The target was an ATP-dependent DNA helicase from Neoheterodontei.

Target sequence: MDIEQQKAFDLCLEGHNVLVTGLAGTGKTLLLTIIARALKALGKHVQVTSTTGIASTAFSADLKATTIHRWSGQHDGRYEAKHTAEIIMTSPKQENTLAEIRKNDVLIIDEVSMLSRKMFDQLEQICSIVRGSKKYFGGMQIILSGDFYQLPPVPNKQYNDDG

Starting nanobody, numbered sequentially along the chain: QVQLQESGGGLVQAGGSLRLSCAASGNIFSIELRGWYRQAPGKEREFVAGIFTFGLKFYADSVKGRFTISRDNAKNTVYLQMNSLKPEDTAVYYCAVIPLYPPIRPGDDDYWGQGTQVTVSS

Modelled complex:
Amino acid sequence: MDIEQQKAFDLCLEGHNVLVTGLAGTGKTLLLTIIARALKALGKHVQVTSTTGIASTAFSADLKATTIHRWSGQHDGRYEAKHTAEIIMTSPKQENTLAEIRKNDVLIIDEVSMLSRKMFDQLEQICSIVRGSKKYFGGMQIILSGDFYQLPPVPNKQYNDDG
Amino acid sequence: QVQLQESGGGLVQAGGSLRLSCAASGNIFSIELRGWYRQAPGKEREFVAGIFTFGLKFYADSVKGRFTISRDNAKNTVYLQMNSLKPEDTAVYYCAVIPLYPPIRPGDDDYWGQGTQVTVSS
Repeated sequence: MDIEQQKAFDLCLEGHNVLVTGLAGTGKTLLLTIIARALKALGKHVQVTSTTGIASTAFSADLKATTIHRWSGQHDGRYEAKHTAEIIMTSPKQENTLAEIRKNDVLIIDEVSMLSRKMFDQLEQICSIVRGSKKYFGGMQIILSGDFYQLPPVPNKQYNDDG
Repeated sequence: QVQLQESGGGLVQAGGSLRLSCAASGNIFSIELRGWYRQAPGKEREFVAGIFTFGLKFYADSVKGRFTISRDNAKNTVYLQMNSLKPEDTAVYYCAVIPLYPPIRPGDDDYWGQGTQVTVSS
């Protein structure tokens, strides 16, 4: 790993929200795989997600990567976040989705530049509502990979976070 | 494949110290976590302390300031110095090698020692 990859690795393990950008595509996937495995080895519940099923298959099977919409219970974004969260919390068919969102410590979103701002904001609201916390993403650590052009900056929670 | 040999467990009074050792032989991954996990009766196995290939060290909050991990590259051995031991530290301690790169194939697992009992009496 080069110096910038090592800094990203260290920040992620220290609990910071991190945006990983500027790497070649295979370099980002490799770095995220190493980070996810390290966090899991330290006892964290880590979920790797991507925007498409094909992109999720780029990760090693041990990471059980999935799509954002499958993990979060989002559809194509047609429902409001409150409505989606209510379905997750009340529907017996969504029991696994509910458990996964509540137990998760770290959410990794690969190719986040492919995700619309609307869908990203809905994901944040769903996590906050389902976890019963007003903290960003209901208190999960967020690790993003992607391009700066269409993404909001990753909030650095260390300046505004108690822990 | 990697073979792990643990030593140093035993019975100790509260406030005492023990030093665990884990010698590794066989193939070494290019990026890995070497460390210690523990499992008390009726509880899940939990991370205690680890050292990454790059030298970064991590400790569980419950052991920070009391336990120190170190390694001797010439002997391919990792040590866990456990000071100020408490009855809550009683567990089977496992050394481990957790590969981070290259990717793990299906059927390949992390590498674990057989475990060594640490018992802290009050």

All structures and binding effects described here were predicted by computer, and none were measured.

## Variant 1: L56P+L100Y

L56P+L100Y sharply reduced predicted binding. In the binder's CDR3 loop, Leu100 had rested against target Ile34, Arg37 and Ala38, whereas the larger tyrosine lay against Leu30 and Thr33. Pro56 in CDR2 still touched target Phe9, but the nanobody shifted, and its framework Tyr37 lost a hydrogen bond to the backbone of target Ala41. Either tyrosine's bulk or proline's rigidity could have disturbed the fit, and the starting design remained the parent sequence.

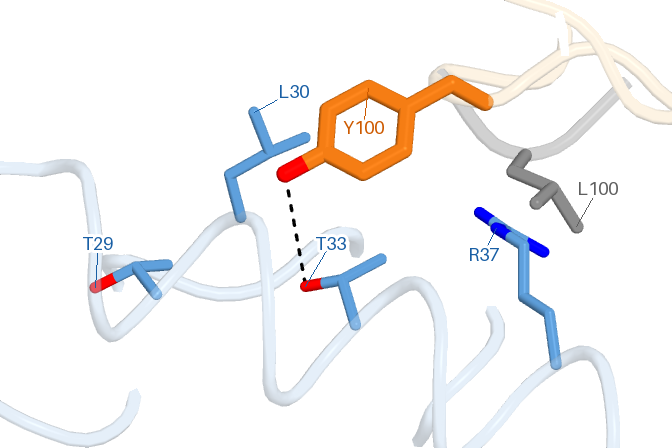
L100Y near target Leu30, Thr33 and Arg37, with the old binder laid onto the new pose, the old side chain gray, the new one orange and target residues blue. Here and below, any dashes link polar atoms that lie close in one sampled model; the text follows the consensus of the predictions, so the two can differ.

## Variant 2: Y101T+P106G+G107D+D108A

Y101T+P106G+G107D+D108A improved predicted binding and became the parent sequence. Binder Tyr101 had leaned on target Leu30 and Ile34. The smaller threonine kept the Ile34 contact and hydrogen-bonded through its backbone to target Arg37. Binder Pro102 settled against target Leu30 and Thr33, while binder Ile104 left Arg37.

The other substituted residues had little contact, with Asp107 just grazing target Ala61. A better-seated CDR3 was a plausible explanation, though no substitution was tested alone.

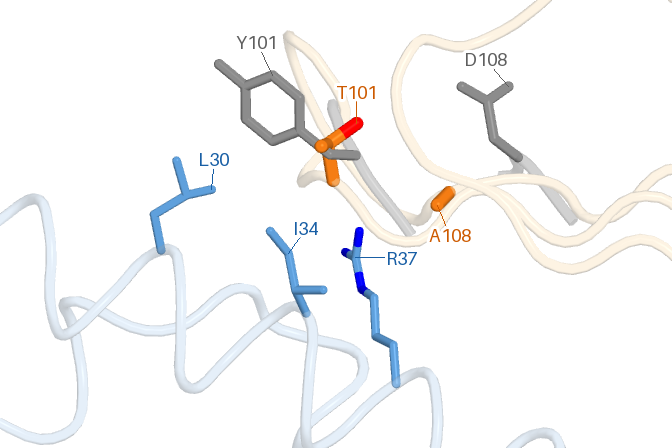
Y101T and D108A, shown with target Leu30, Ile34 and Arg37.

## Variant 3: F54L+L100F

With F54L+L100F, predicted binding fell, and the pair was dropped. Binder Phe54 had covered target Met1, Gln6 and Phe9, but leucine reached only Gln6. At binder position 100, phenylalanine lost the contact with target Ile34 and the backbone hydrogen bond to Arg37. The nanobody moved, and its Ile31 and Thr101 also left Ile34, suggesting a poorer fit around this hydrophobic residue.

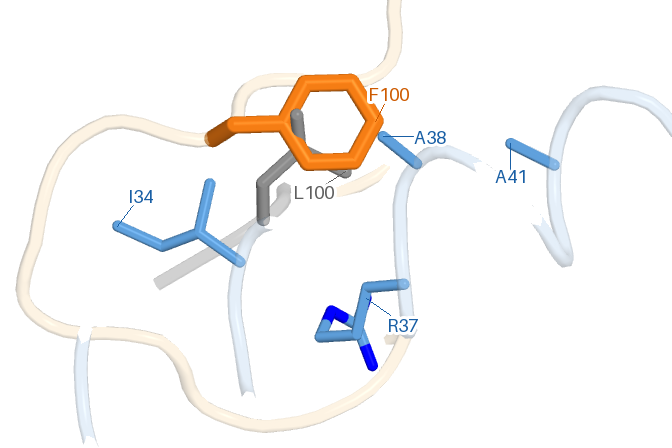
L100F beside target Ile34, Arg37, Ala38 and Ala41.

## Variant 4: L33I+F54A+I98V+L100K

L33I+F54A+I98V+L100K greatly reduced predicted binding and was discarded. The nanobody could not be placed reliably, so its new contacts were unknown. Alanine and valine trimmed side chains that had touched target Met1, Gln6, Phe9 and Ala41. Lysine brought a positive charge to a position that had adjoined target Arg37, so both lost packing and repulsion may have contributed.

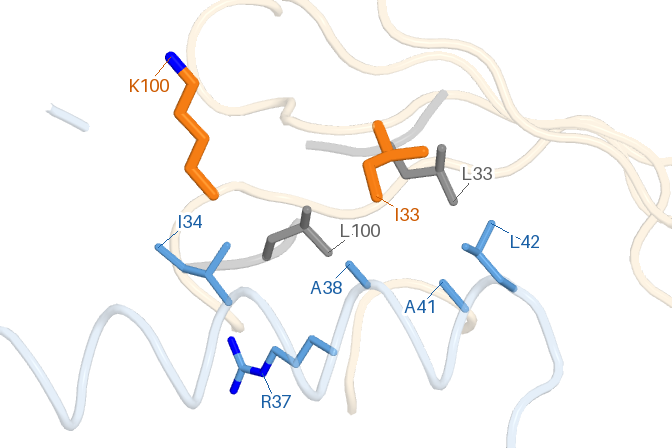
L100K and L33I laid onto the parent's pose, near target Ile34, Arg37, Ala38, Ala41 and Leu42.

## Variant 5: F52L+L56A+F58Y+I98F

After F52L+L56A+F58Y+I98F, predicted binding dropped steeply, leaving the parent sequence in place. Phe52 in CDR2 had spanned a hydrophobic patch formed by target Phe9, Leu13, Ala38 and Leu42. Leucine retained only Phe9, and binder Ala56 no longer reached Leu13. Binder Tyr58 and Phe98 kept their predecessors' partners, which pointed toward the shortened side chains as the likelier cause.

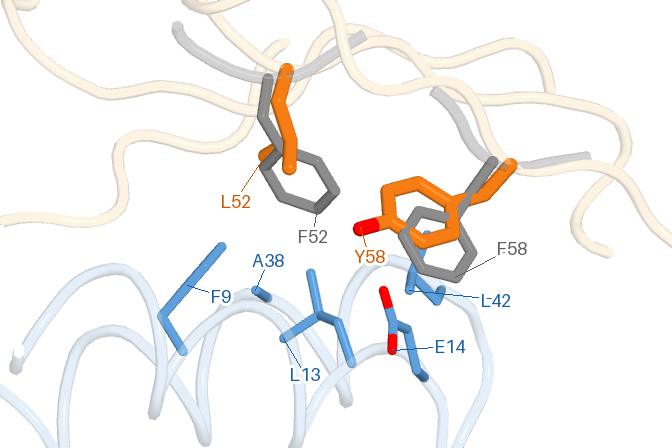
F52L and F58Y with target Phe9, Leu13, Ala38 and Leu42.

## Variant 6: F52L+F54L+F58N+D107E

F52L+F54L+F58N+D107E produced a large reduction in predicted binding and was not kept. In CDR2, Leu52 lost target Ala38 and Leu42, Leu54 lost target Phe9, and Asn58 lost target Leu13. Binder Glu107 made no lasting contact. Removing these aromatic rings together probably left too little nonpolar surface against the target's helices.

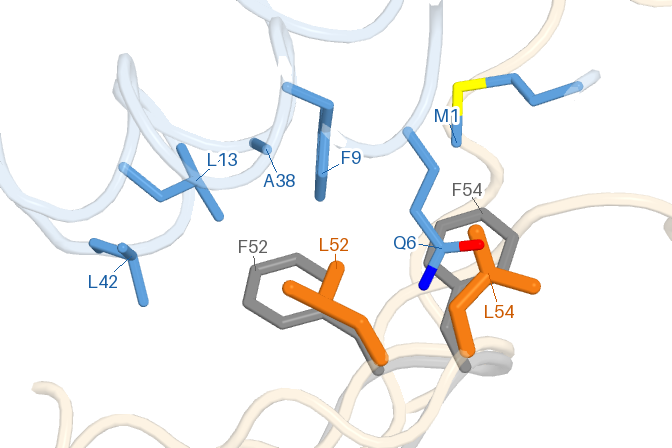
F52L and F54L with target Met1, Gln6, Phe9, Leu13, Ala38 and Leu42.

## Variant 7: L56I+F58L+L100E+A108S

Predicted binding for L56I+F58L+L100E+A108S was far below that of the parent sequence, which stayed. No dependable model of the complex emerged to explain why. Glutamate might seem a natural partner for target Arg37, but binder Leu100 had also covered nonpolar Ile34 and Ala38, where burying a charge would be costly. The substitutions at binder positions 56 and 58 could also have loosened the packing around target Leu13.

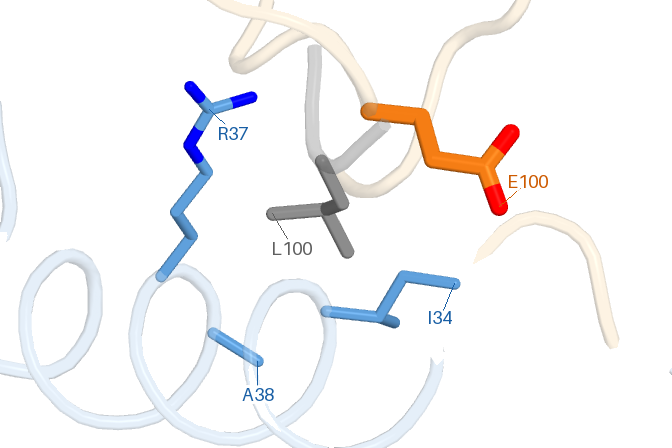
L100E laid onto the parent's pose, beside target Ile34, Arg37 and Ala38.

## Variant 8: I31V+F52I

I31V+F52I strongly reduced predicted binding and was set aside. In CDR1, the shorter Val31 only brushed target Ile34, where isoleucine had made firm contact. Binder Ile52 held on to target Phe9 but gave up Leu13, Ala38 and Leu42. Both replacements were hydrophobic, so reach and shape appeared to matter as well.

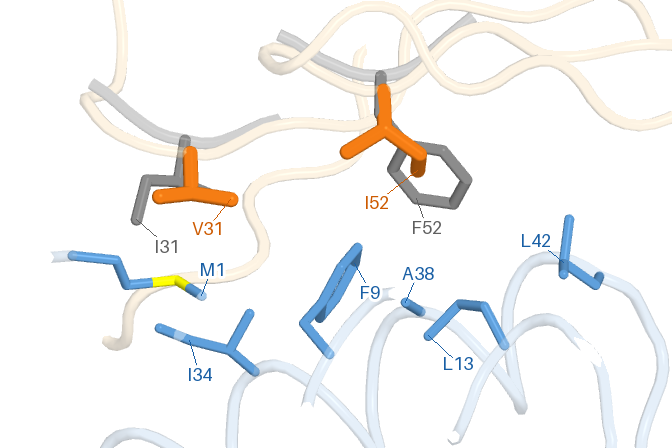
F52I and I31V with target Phe9, Leu13, Ile34, Ala38 and Leu42.

## Variant 9: E32N+F58K

With E32N+F58K, predicted binding improved, giving a new parent sequence. Binder Phe58 had lain against target Leu13 and Leu42. Lysine preserved the Leu42 contact and formed a hydrogen bond to the Leu13 backbone. Its hydrocarbon stem and polar tip seemed well suited to the edge of a hydrophobic patch. Binder position 32 had no stable contact before or after, although removing its negative charge may also have helped.

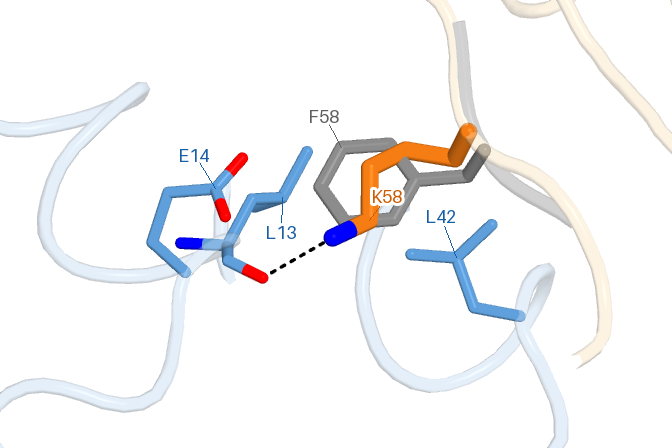
F58K beside target Leu13, Glu14 and Leu42.

## Variant 10: K58T+L100Y

K58T+L100Y reduced predicted binding and was not carried forward. Binder Thr58 still touched target Leu42 but lacked lysine's hydrogen bond to Leu13. Binder Tyr100 kept leucine's partners and added target Phe9, yet neighboring Thr101 lost its hydrogen bond to target Arg37, and Pro102 left target Thr33. The added contacts apparently did not make up for these losses.

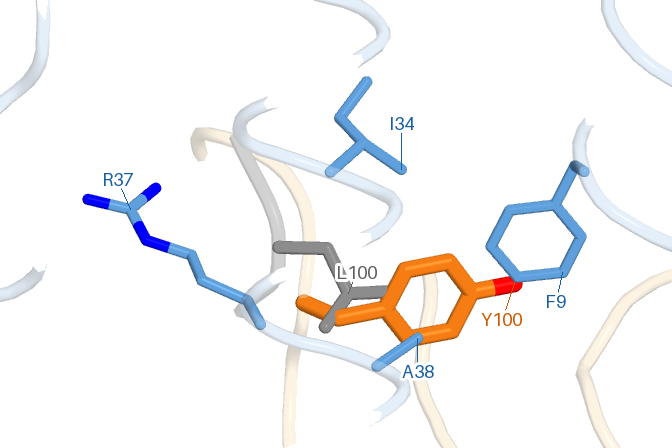
L100Y with target Phe9, Ile34, Arg37 and Ala38.

## Variant 11: S30G+I104P

S30G+I104P left predicted binding essentially unchanged, so the parent sequence was retained. Neither binder position, one in CDR1 and the other in CDR3, engaged the target consistently before or after. That probably explained why they tolerated residues that alter backbone flexibility, despite some contacts being exchanged elsewhere.

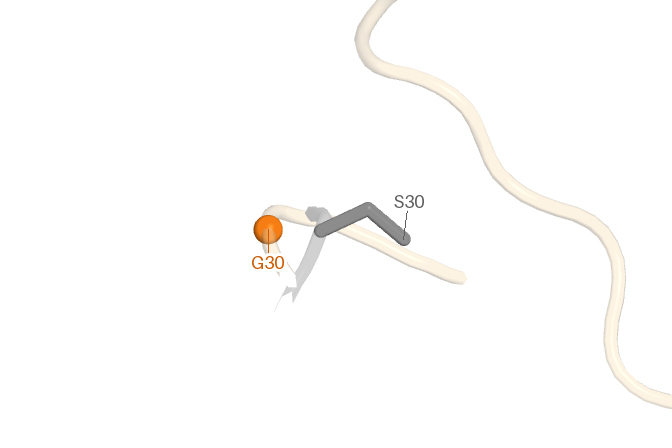
S30G, with no target residue near enough to draw.

## Variant 12: L33F+F54S

After L33F+F54S, predicted binding was about the same, and the parent sequence stood. Binder Leu33 had only skimmed target Ala41 and Leu42, and phenylalanine made fuller contact with both. Meanwhile, binder Ser54 lost target Met1 and scarcely reached Gln6, and binder Phe52 left Leu42. The gain may have offset the losses, or the ring at position 54 may have contributed little.

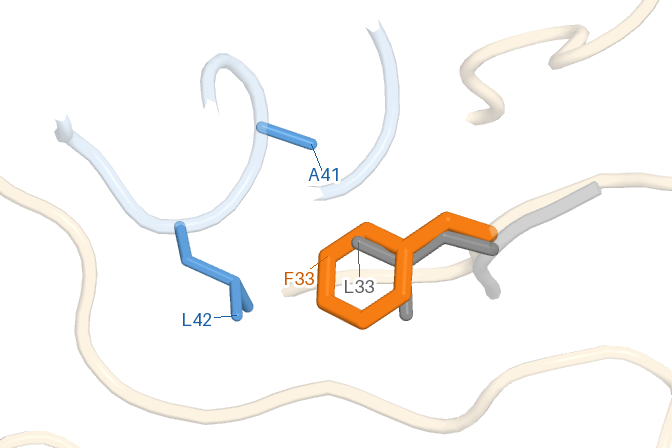
L33F beside target Ala41 and Leu42.

## Variant 13: F52L+L56I+P99V+P102Y

F52L+L56I+P99V+P102Y lowered predicted binding severely and was rejected. Binder Leu52 again fell short of target Ala38 and Leu42, while Ile56 traded target Leu13 for a glancing contact with Asp10. In CDR3, Val99 stayed marginal at target Arg37, and Tyr102 kept target Leu30 but lost Thr33. Beyond the thinner packing, replacing both prolines may have made the loop too flexible.

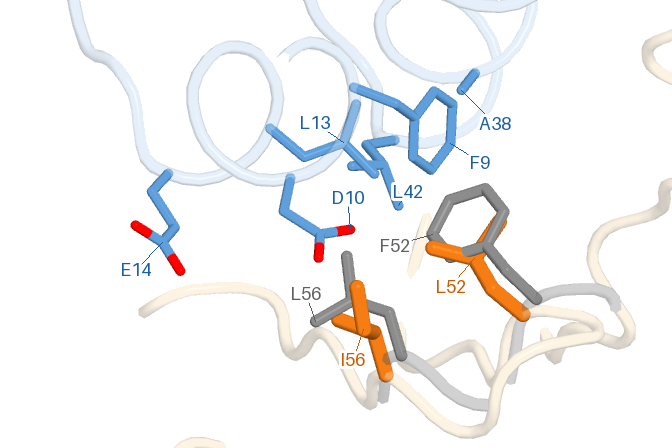
F52L and L56I with target Phe9, Asp10, Leu13, Ala38 and Leu42.

## Variant 14: I104P+D110R

I104P+D110R made no clear difference to predicted binding and was not adopted. Binder position 104 still had no steady partner, and Arg110 gained only faint contact with target Lys40 and Ala41. Even a charge reversal was tolerated, presumably because it lay on the fringe of the interface.

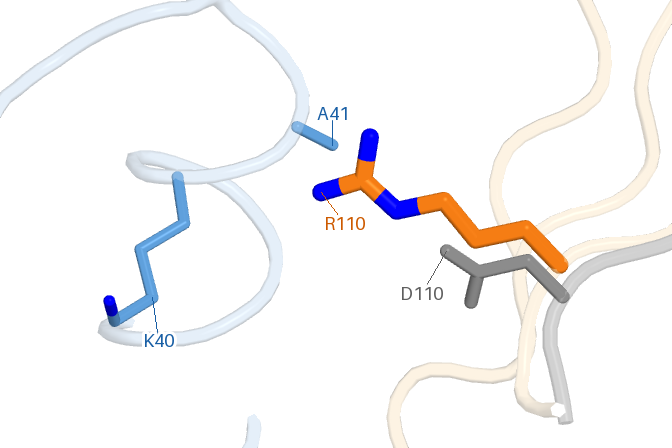
D110R near target Lys40 and Ala41.

## Variant 15: L33I+F54Y+P99L+L100E

With L33I+F54Y+P99L+L100E, predicted binding was much reduced, and the parent sequence was kept. Binder Ile33 reached target Ala38, Tyr54 hydrogen-bonded to target Asp10, and the backbones of Leu99 and Glu100 bonded to target Arg37, which also formed a salt bridge with binder Asp110.

However, Glu100 lost leucine's packing against Arg37 and Ala38, binder Thr101 lost its hydrogen bond, and binder Leu56 left target Leu13. The contacts alone did not explain so large a drop, though placing a carboxylate against target Ile34 may have been costly.

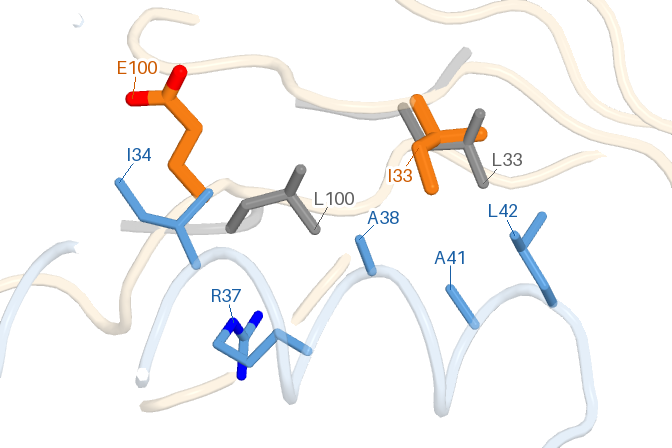
L100E and L33I with target Ile34, Arg37, Ala38, Ala41 and Leu42.

## What the predictions favored

The best design was variant 9, which carried E32N+F58K+Y101T+P106G+G107D+D108A and had greatly improved predicted binding over the start.

Final sequence: QVQLQESGGGLVQAGGSLRLSCAASGNIFSINLRGWYRQAPGKEREFVAGIFTFGLKKYADSVKGRFTISRDNAKNTVYLQMNSLKPEDTAVYYCAVIPLTPPIRGDADDYWGQGTQVTVSS

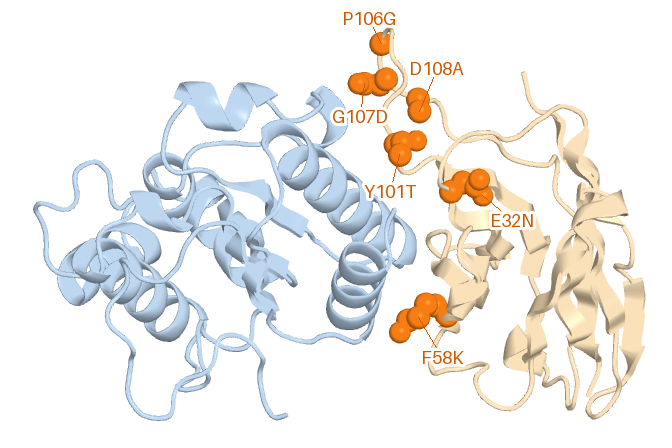
The final complex, with the target pale blue, the binder pale orange and side chains that differ from the start as orange spheres.

The predictions favored closely fitted hydrophobic side chains against the target's helices: an aromatic Phe52 spanning target Phe9, Leu13, Ala38 and Leu42, and an aliphatic Leu100 against target Ile34, Arg37 and Ala38. Every variant that replaced either fared worse, although each also carried other substitutions. Binder Ile31, Phe47, Leu56 and Ile98 supplied the surrounding nonpolar contacts.

Around that core, the favored binder had a long, polar-tipped Lys58 bonding to the backbone of target Leu13, a small Thr101 whose backbone met target Arg37, and Pro102 against target Leu30 and Thr33. Binder positions 30, 104 and 110 tolerated the changes tried, as did 33 and 54 when changed together to phenylalanine and serine. The choices to avoid, by these predictions, were smaller aliphatic residues at 52, charged or aromatic residues at 100, and new polar bonds gained at the expense of hydrophobic packing.